Side-chain swaps in a nanobody against an iron-molybdenum cofactor biosynthesis protein

The starting design was a 119-residue nanobody that sat against helices and a neighbouring strand of its target, a dinitrogenase iron-molybdenum cofactor biosynthesis protein from Bacteroidota. Every structure and binding outcome here was computed, and nothing was measured.

Target sequence: MKIAFAIQKQEGWDSIINSRFGRTENFALYDEKSDSFSYKSNEENVDAGHGAGIQASQIVVNFGAEVVITGGSYGPKAFDVLKAAKIKTFSQVGEITLKEAYKNFKANKYSETLESDK

Starting nanobody: QVQLVESGGGLVQAGGSLRLSCGASGTTLEIQYGGWYRQASGKQRELVASILSIGIAVYADSVKGRFTISRDNAKNTVYLQMNSLKPEDTAVYYCKAGFDSGRGYLFYWGQGTQVTVSS

The two are predicted to dock like this:
Amino acid sequence: MKIAFAIQKQEGWDSIINSRFGRTENFALYDEKSDSFSYKSNEENVDAGHGAGIQASQIVVNFGAEVVITGGSYGPKAFDVLKAAKIKTFSQVGEITLKEAYKNFKANKYSETLESDK
Amino acid sequence: QVQLVESGGGLVQAGGSLRLSCGASGTTLEIQYGGWYRQASGKQRELVASILSIGIAVYADSVKGRFTISRDNAKNTVYLQMNSLKPEDTAVYYCKAGFDSGRGYLFYWGQGTQVTVSS
């Protein structure tokens, strides 16, 4: 499974999860099959106005992620895009380490964000 | 030096149609993210429509059903078909395109094209 994380700095398992999806500094992709990380910078979106979440969603889609995890919530447009792309979304994990977030995710401590505000 | 060249703006009567084009030059990279924004005089720039590399499109509520964003990868171009235009659609329309640089995305803006809808 390929899992994307919204993260602050690129520090592997020690990376801190970002509460912001669209304006996070970086995304990490963890590939469970190869036990490896890859990264994409999102720093051009940190100060972006409208559409930052949609642009960040393009990065996650291009990454080939099946799951995305962020510390806070998704904006409604970003959530709609990720759902349409069939990427499972998990949110509200807090600004903890990527290692802790992954451990909790594998232990089924997080619920998929299925609720639509529509 | 990537440049986005917008075209297709102009003056049109309410109820009419326009098609905006945004072509990328100065690169061999394909557009991954395509977006159209607009800014009316004295207002903040707002997102009108976006299209992702996999063809998923997102629209502002004010343009749903009237505007269609599309892409032609062979021409490295993004389009905005604007139908049933209203005076409220009067604005400078800006293209934004995102390219995968390997490490992340690089985003560029066009210079804008004026759309004026008369009643």
């Amino acid at each position: 499974m390929k899992i994307a994380f919204a993260i602050q700095k690129q520090e592997g398992w020690d990376s801190i999860i970002n509460s912001r999806f669209g304006r996070t500094e970086n995304f990490a992709l963890y590939d469970e099959k190869s036990d490896s990380f890859s990264y994409k910078s999102n720093e051009e979106n940190v100060d972006a106005g409208h559409g930052a979440g949609i642009q960040a969603s393009q990065i996650v889609v291009n990454f080939g992620a099946e799951v995305v995890i962020t510390g806070g919530s998704y904006g409604p447009k970003a959530f709609d895009v990720l759902k349409a792309a069939k990427i499972k979304t998990f949110s509200q994990v807090g600004e903890i380490t990527l290692k802790e977030a992954y451990k909790n995710f594998k232990a089924n401590k997080y619920s998929e964000t299925l609720e639509s505000d529509k | 030096q990537v440049q986005l060249v917008e075209s297709g703006g102009g003056l049109v009567q309410a109820g009419g149609s326009l098609r905006l084009s945004c072509g990328a030059s100065g690169t061999t990279l394909e557009i991954q993210y395509g977006g159209w924004y607009r800014q009316a005089s004295g207002k903040q720039r707002e997102l009108v429509a976006s299209i992702l590399s996999i063809g998923i499109a997102v629209y502002a509520d004010s343009v749903k059903g009237r505007f269609t964003i599309s892409r032609d990868n062979a021409k490295n171009t993004v389009y905005l078909q604007m139908n049933s235009l209203k005076p409220e659609d009067t604005a400078v329309y800006y293209c934004k395109a995102g390219f995968d640089s390997g490490r992340g995305y690089l985003f560029y803006w066009g210079q804008g094209t004026q759309v004026t809808v008369s009643s």

Numbering is sequential along each chain and follows no antibody scheme. The binder gathered Y33, Y37, K96 and F107 around target Q55, and Q32, Y33, L52, S53 and Y105 around target Q58. Its CDR2 covered a hydrophobic patch including target V61, V81, A84 and A85, while CDR3 reached the strand at target K40 and S41. Each design was made from the best one so far, called the template.

For predicted binding, the CDR3 pair Y105L and F107K was very harmful. Binder Y105 had lain against target Q58, I59 and N62, and binder F107 against target Q55. Losing both rings may have removed important packing, but the model could not place this design reliably, so its contacts were unknown.

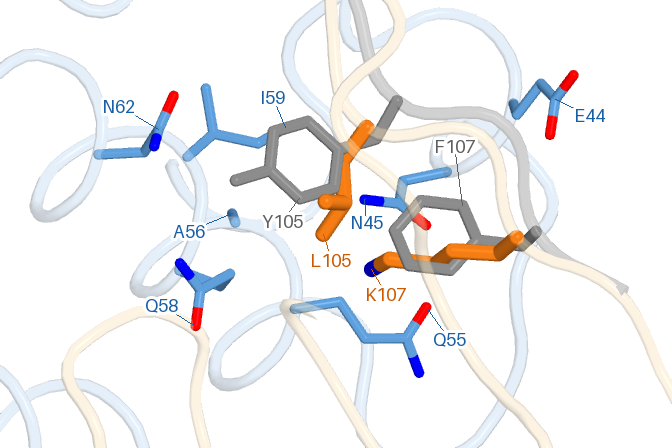
Y105L and F107K overlaid on the template's pose, with old side chains gray, new ones orange, and target residues including Q55, Q58 and I59 blue. The close-ups each come from a single predicted structure, whose polar contacts are dashed; the description keeps to bonds found in a majority of the models.

When it came to Y33F in CDR1 with D100N in CDR3, modelled binding got worse. The first swap removed a hydroxyl from a ring touching target Q55 and Q58, and the second neutralized the salt-bridge partner of target K40. No dependable pose emerged to show which mattered.

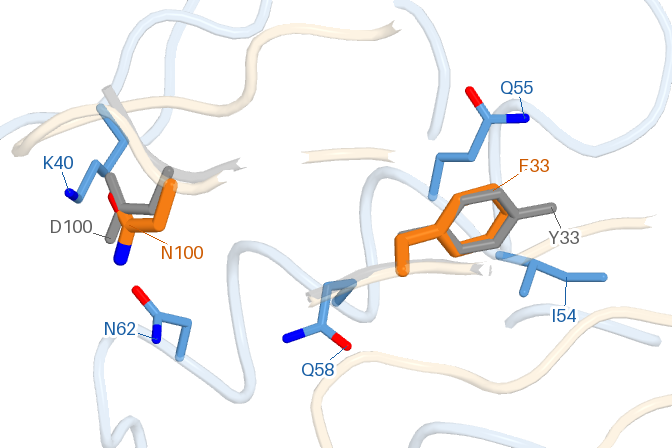
Y33F and D100N overlaid on the template's pose, near target K40, Q55 and Q58.

From what the model said, Y105F alone likely enhanced binding, and it became the template. The ring gave up its hydrogen bond to target Q58 but still rested on target Q58, I59 and N62, and its backbone now bonded to that of target S41. Dropping the hydroxyl may have let CDR3 settle closer to the strand.

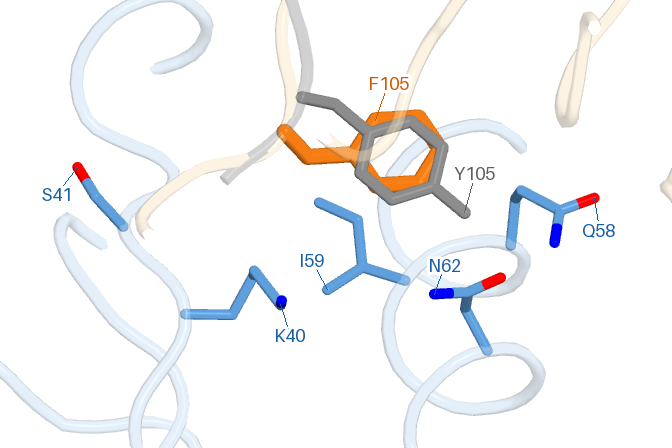
Y105F beside target S41, Q58, I59 and N62.

For computed binding, R103D with G104R in CDR3 was beneficial, and both were carried forward. Binder position 103 kept its backbone bond to target S41, and the new arginine packed against that serine, which glycine had only grazed. Added packing or a better charge arrangement near target K40 could explain the gain, though neither swap was tested alone.

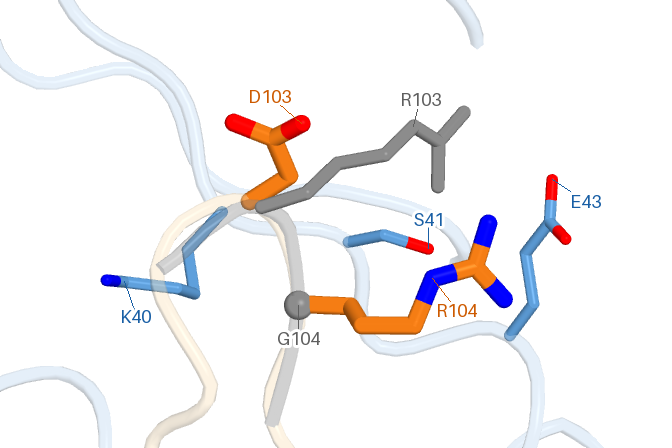
R103D and G104R beside target K40, S41 and E43.

With S50I and S53D in CDR2, predicted binding got much worse. The isoleucine gained contact with target I54, but binder position 53 traded both hydrogen bonds to target Q58 for one to target N62. Binder Q32 also stopped packing on those two residues. The new contacts apparently could not make up for the disruption.

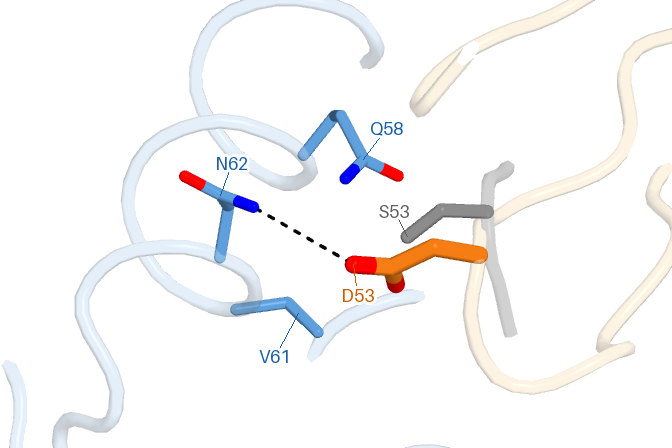
S53D beside target Q58, V61 and N62.

The model suggested that Y59P in CDR2 with G102Q in CDR3 likely had little effect on binding, so the template stayed. Proline lost the backbone hydrogen bond to target K77, while glutamine preserved the one to target K40. A new backbone bond from binder S101 to target K40 may have offset the loss.

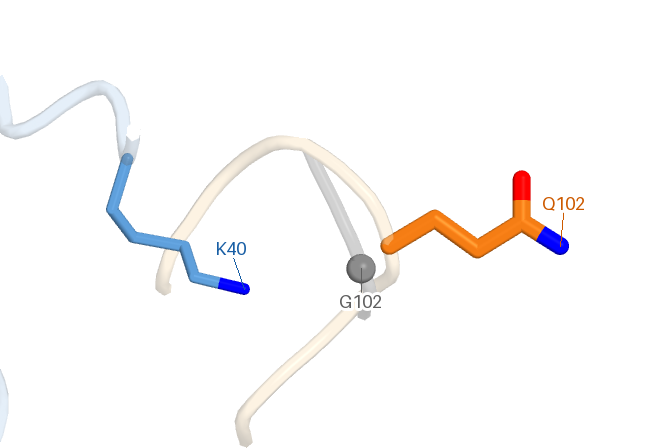
G102Q beside target K40.

For expected binding, Y33R with S53W was very harmful. Both original residues had engaged target Q58, one by packing and the other through hydrogen bonds. A flexible cation and a bulky indole plausibly fitted poorly there, but the pose was too uncertain to tell.

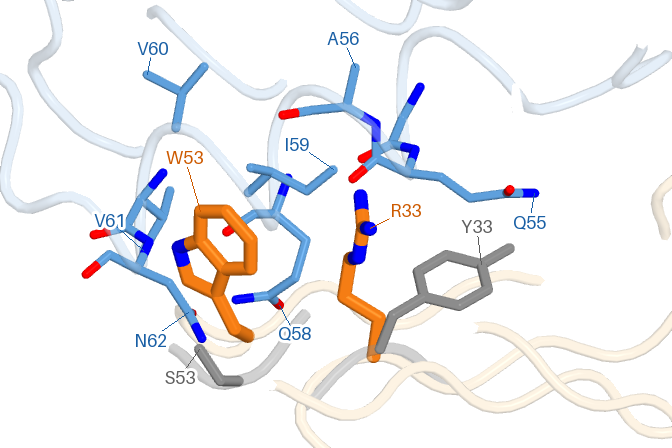
Y33R and S53W overlaid on the template's pose, near target Q55, Q58 and V61.

As for S101A with F107W in CDR3, modelled binding got better, and this design became the template. Binder position 101 made no lasting contact before or after. Tryptophan kept the packing on target N45 and Q55, reached target I59 and hydrogen-bonded to target N42, while binder K96 gained a bond to target N45. A larger ring with an NH donor seemed to suit this partly polar site, although the alanine could have helped indirectly.

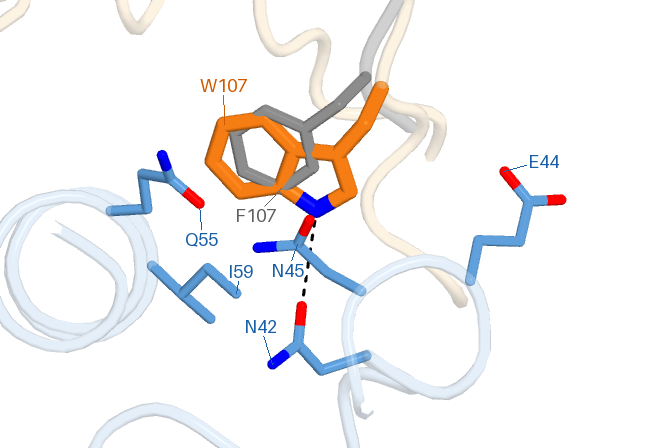
F107W beside target N42, N45, Q55 and I59.

According to the model, Y33N with K96H likely diminished binding sharply. Asparagine touched target Q58 but no longer target Q55. Histidine, at the base of CDR3, held on to target Q55 but lost the lysine's bond to target N45. Bonds from binder F105 and W107 to target S41 and N42 also disappeared, suggesting that the shorter side chains unsettled the wider loop.

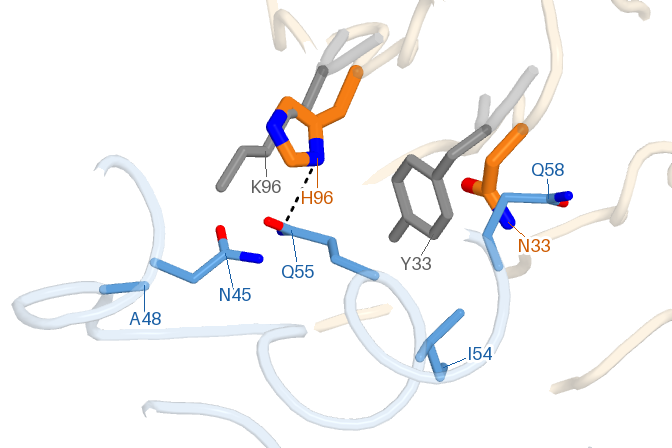
Y33N and K96H beside target N45, Q55 and Q58.

For predicted binding, R104A with W107Y was harmful. Alanine only brushed target S41, where arginine had packed. Tyrosine made hydrogen bonds to target E44 and N45 but lacked the tryptophan's contacts with target N42 and I59. Both swaps shrank side chains, and the new bonds apparently did not repay the lost coverage.

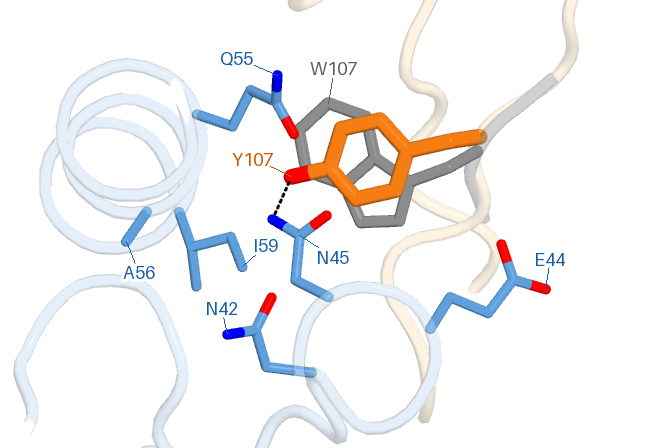
W107Y beside target N42, E44, N45, Q55 and I59.

When it came to Y33E with F105Y, computed binding got far worse. Glutamate lost the packing on target Q55, and the restored tyrosine lacked the backbone bond to target S41 and the contact with target N62. Phenylalanine had already beaten tyrosine at binder position 105 in a single swap, so that reversal probably contributed.

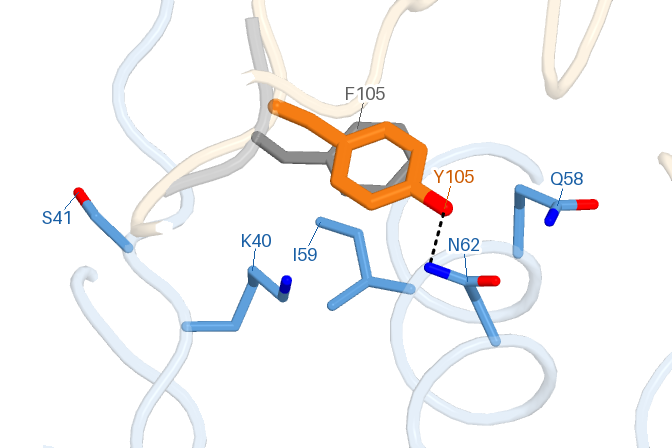
F105Y beside target K40, S41, Q58, I59 and N62.

From what the model said, S50Q with R104K likely left binding about where it was, and neither was kept. Glutamine reached further than serine, touching target I54 and bonding to the backbone of target G51, while lysine took over the packing on target S41. Binder I56 lost contact with target A85, but the contacts did not clearly explain why the additions brought no gain.

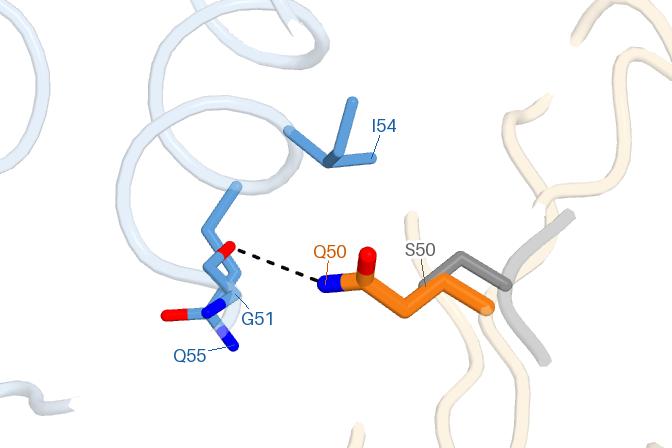
S50Q beside target G51, I54 and Q55.

For modelled binding, I56E in CDR2 with K96Y was very harmful. Isoleucine had covered target A84 and A85, a nonpolar surface with little to offer a carboxylate, and glutamate scarcely reached it. Tyrosine lost the lysine's hydrogen bonds to target N45 and Q55. The whole nanobody shifted, which either swap could have caused.

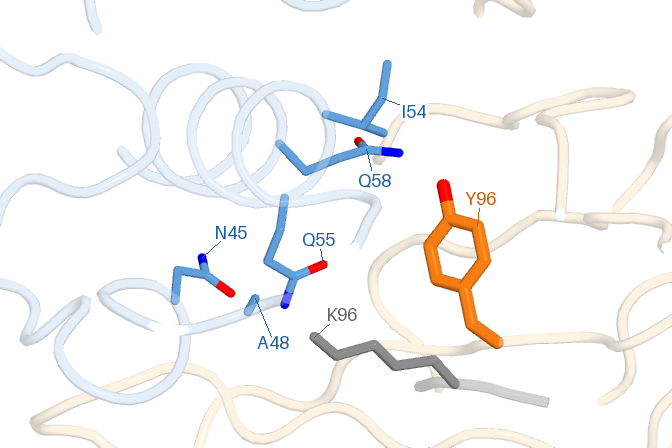
K96Y beside target N45, I54, Q55 and Q58.

With Y59G and D100P, expected binding got much worse. Glycine retained the backbone bond to target K77, whereas proline lost the salt bridge to target K40 and the hydrogen bond to target N62. Binder R104 and F105 also lost contacts with target S41. That pattern pointed toward proline disturbing CDR3, without clearing the glycine.

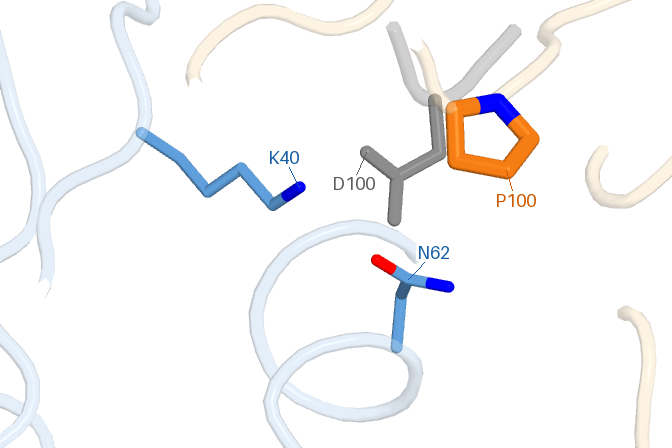
D100P beside target K40 and N62.

The model indicated that D103E with R104L likely diminished binding. The backbone bond and the packing that these positions had made with target S41 both vanished, leaving only glancing contact with the strand. Glutamate kept the negative charge, so its extra length, the loss of arginine, or both may have altered the loop's fit.

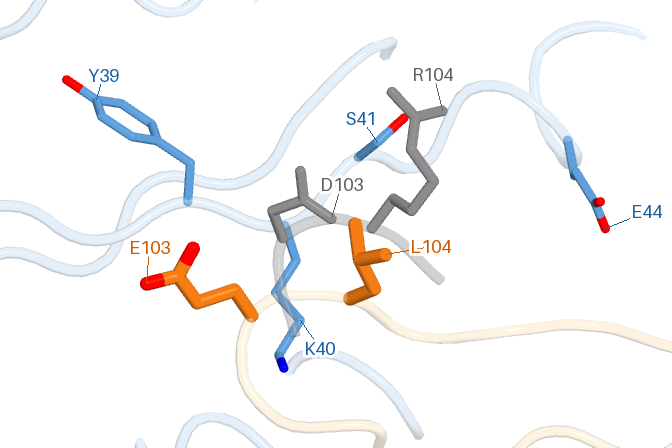
D103E and R104L beside target Y39, K40 and S41.

For predicted binding, S53K alone was harmful. The backbone bond to target Q58 survived, but the side-chain bond did not, and binder W107 lost its bond to target N42. Serine's short hydroxyl seemed to meet the glutamine at a distance that suited a long lysine poorly.

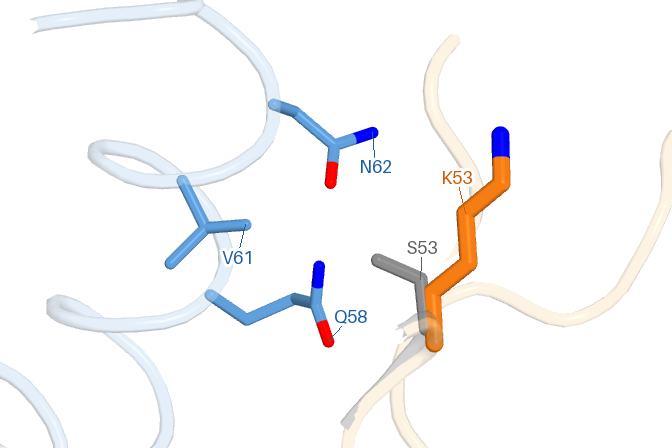
S53K beside target Q58, V61 and N62.

The best design overall was the template carrying S101A, R103D, G104R, Y105F and F107W, all in CDR3. It was predicted to bind far better than the start, with a confidently modelled interface.

Final nanobody: QVQLVESGGGLVQAGGSLRLSCGASGTTLEIQYGGWYRQASGKQRELVASILSIGIAVYADSVKGRFTISRDNAKNTVYLQMNSLKPEDTAVYYCKAGFDAGDRFLWYWGQGTQVTVSS

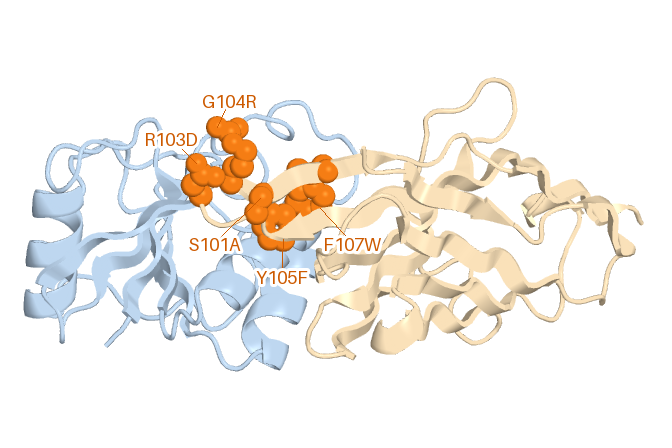
The whole final complex, with the target pale blue, the binder pale orange and the side chains that differ from the start as orange spheres.

Against this target, the predictions favored a binder that surrounded target Q55 and Q58 while holding CDR3 along target K40 and S41. On the binder, that meant phenylalanine at 105 and tryptophan at 107, both reaching target I59, along with tyrosine at 33, a small hydrogen-bonding serine at 53 and a long lysine donor at 96. They also favored a hydrophobic residue at 56, aspartate at 100 facing target K40, and aspartate at 103 followed by a long basic residue. Only the preferences at binder positions 53 and 105 rested on single swaps, with the rest inferred from pairs.

The predictions disfavored designs that removed those aromatic rings, put charge or bulk at binder position 53, placed an acid against target A84 and A85, or replaced binder K96 or D100. Extra contacts at binder position 50 brought no net benefit in the pairs tried, and every design seen to lose a backbone bond to target S41 was predicted to bind worse.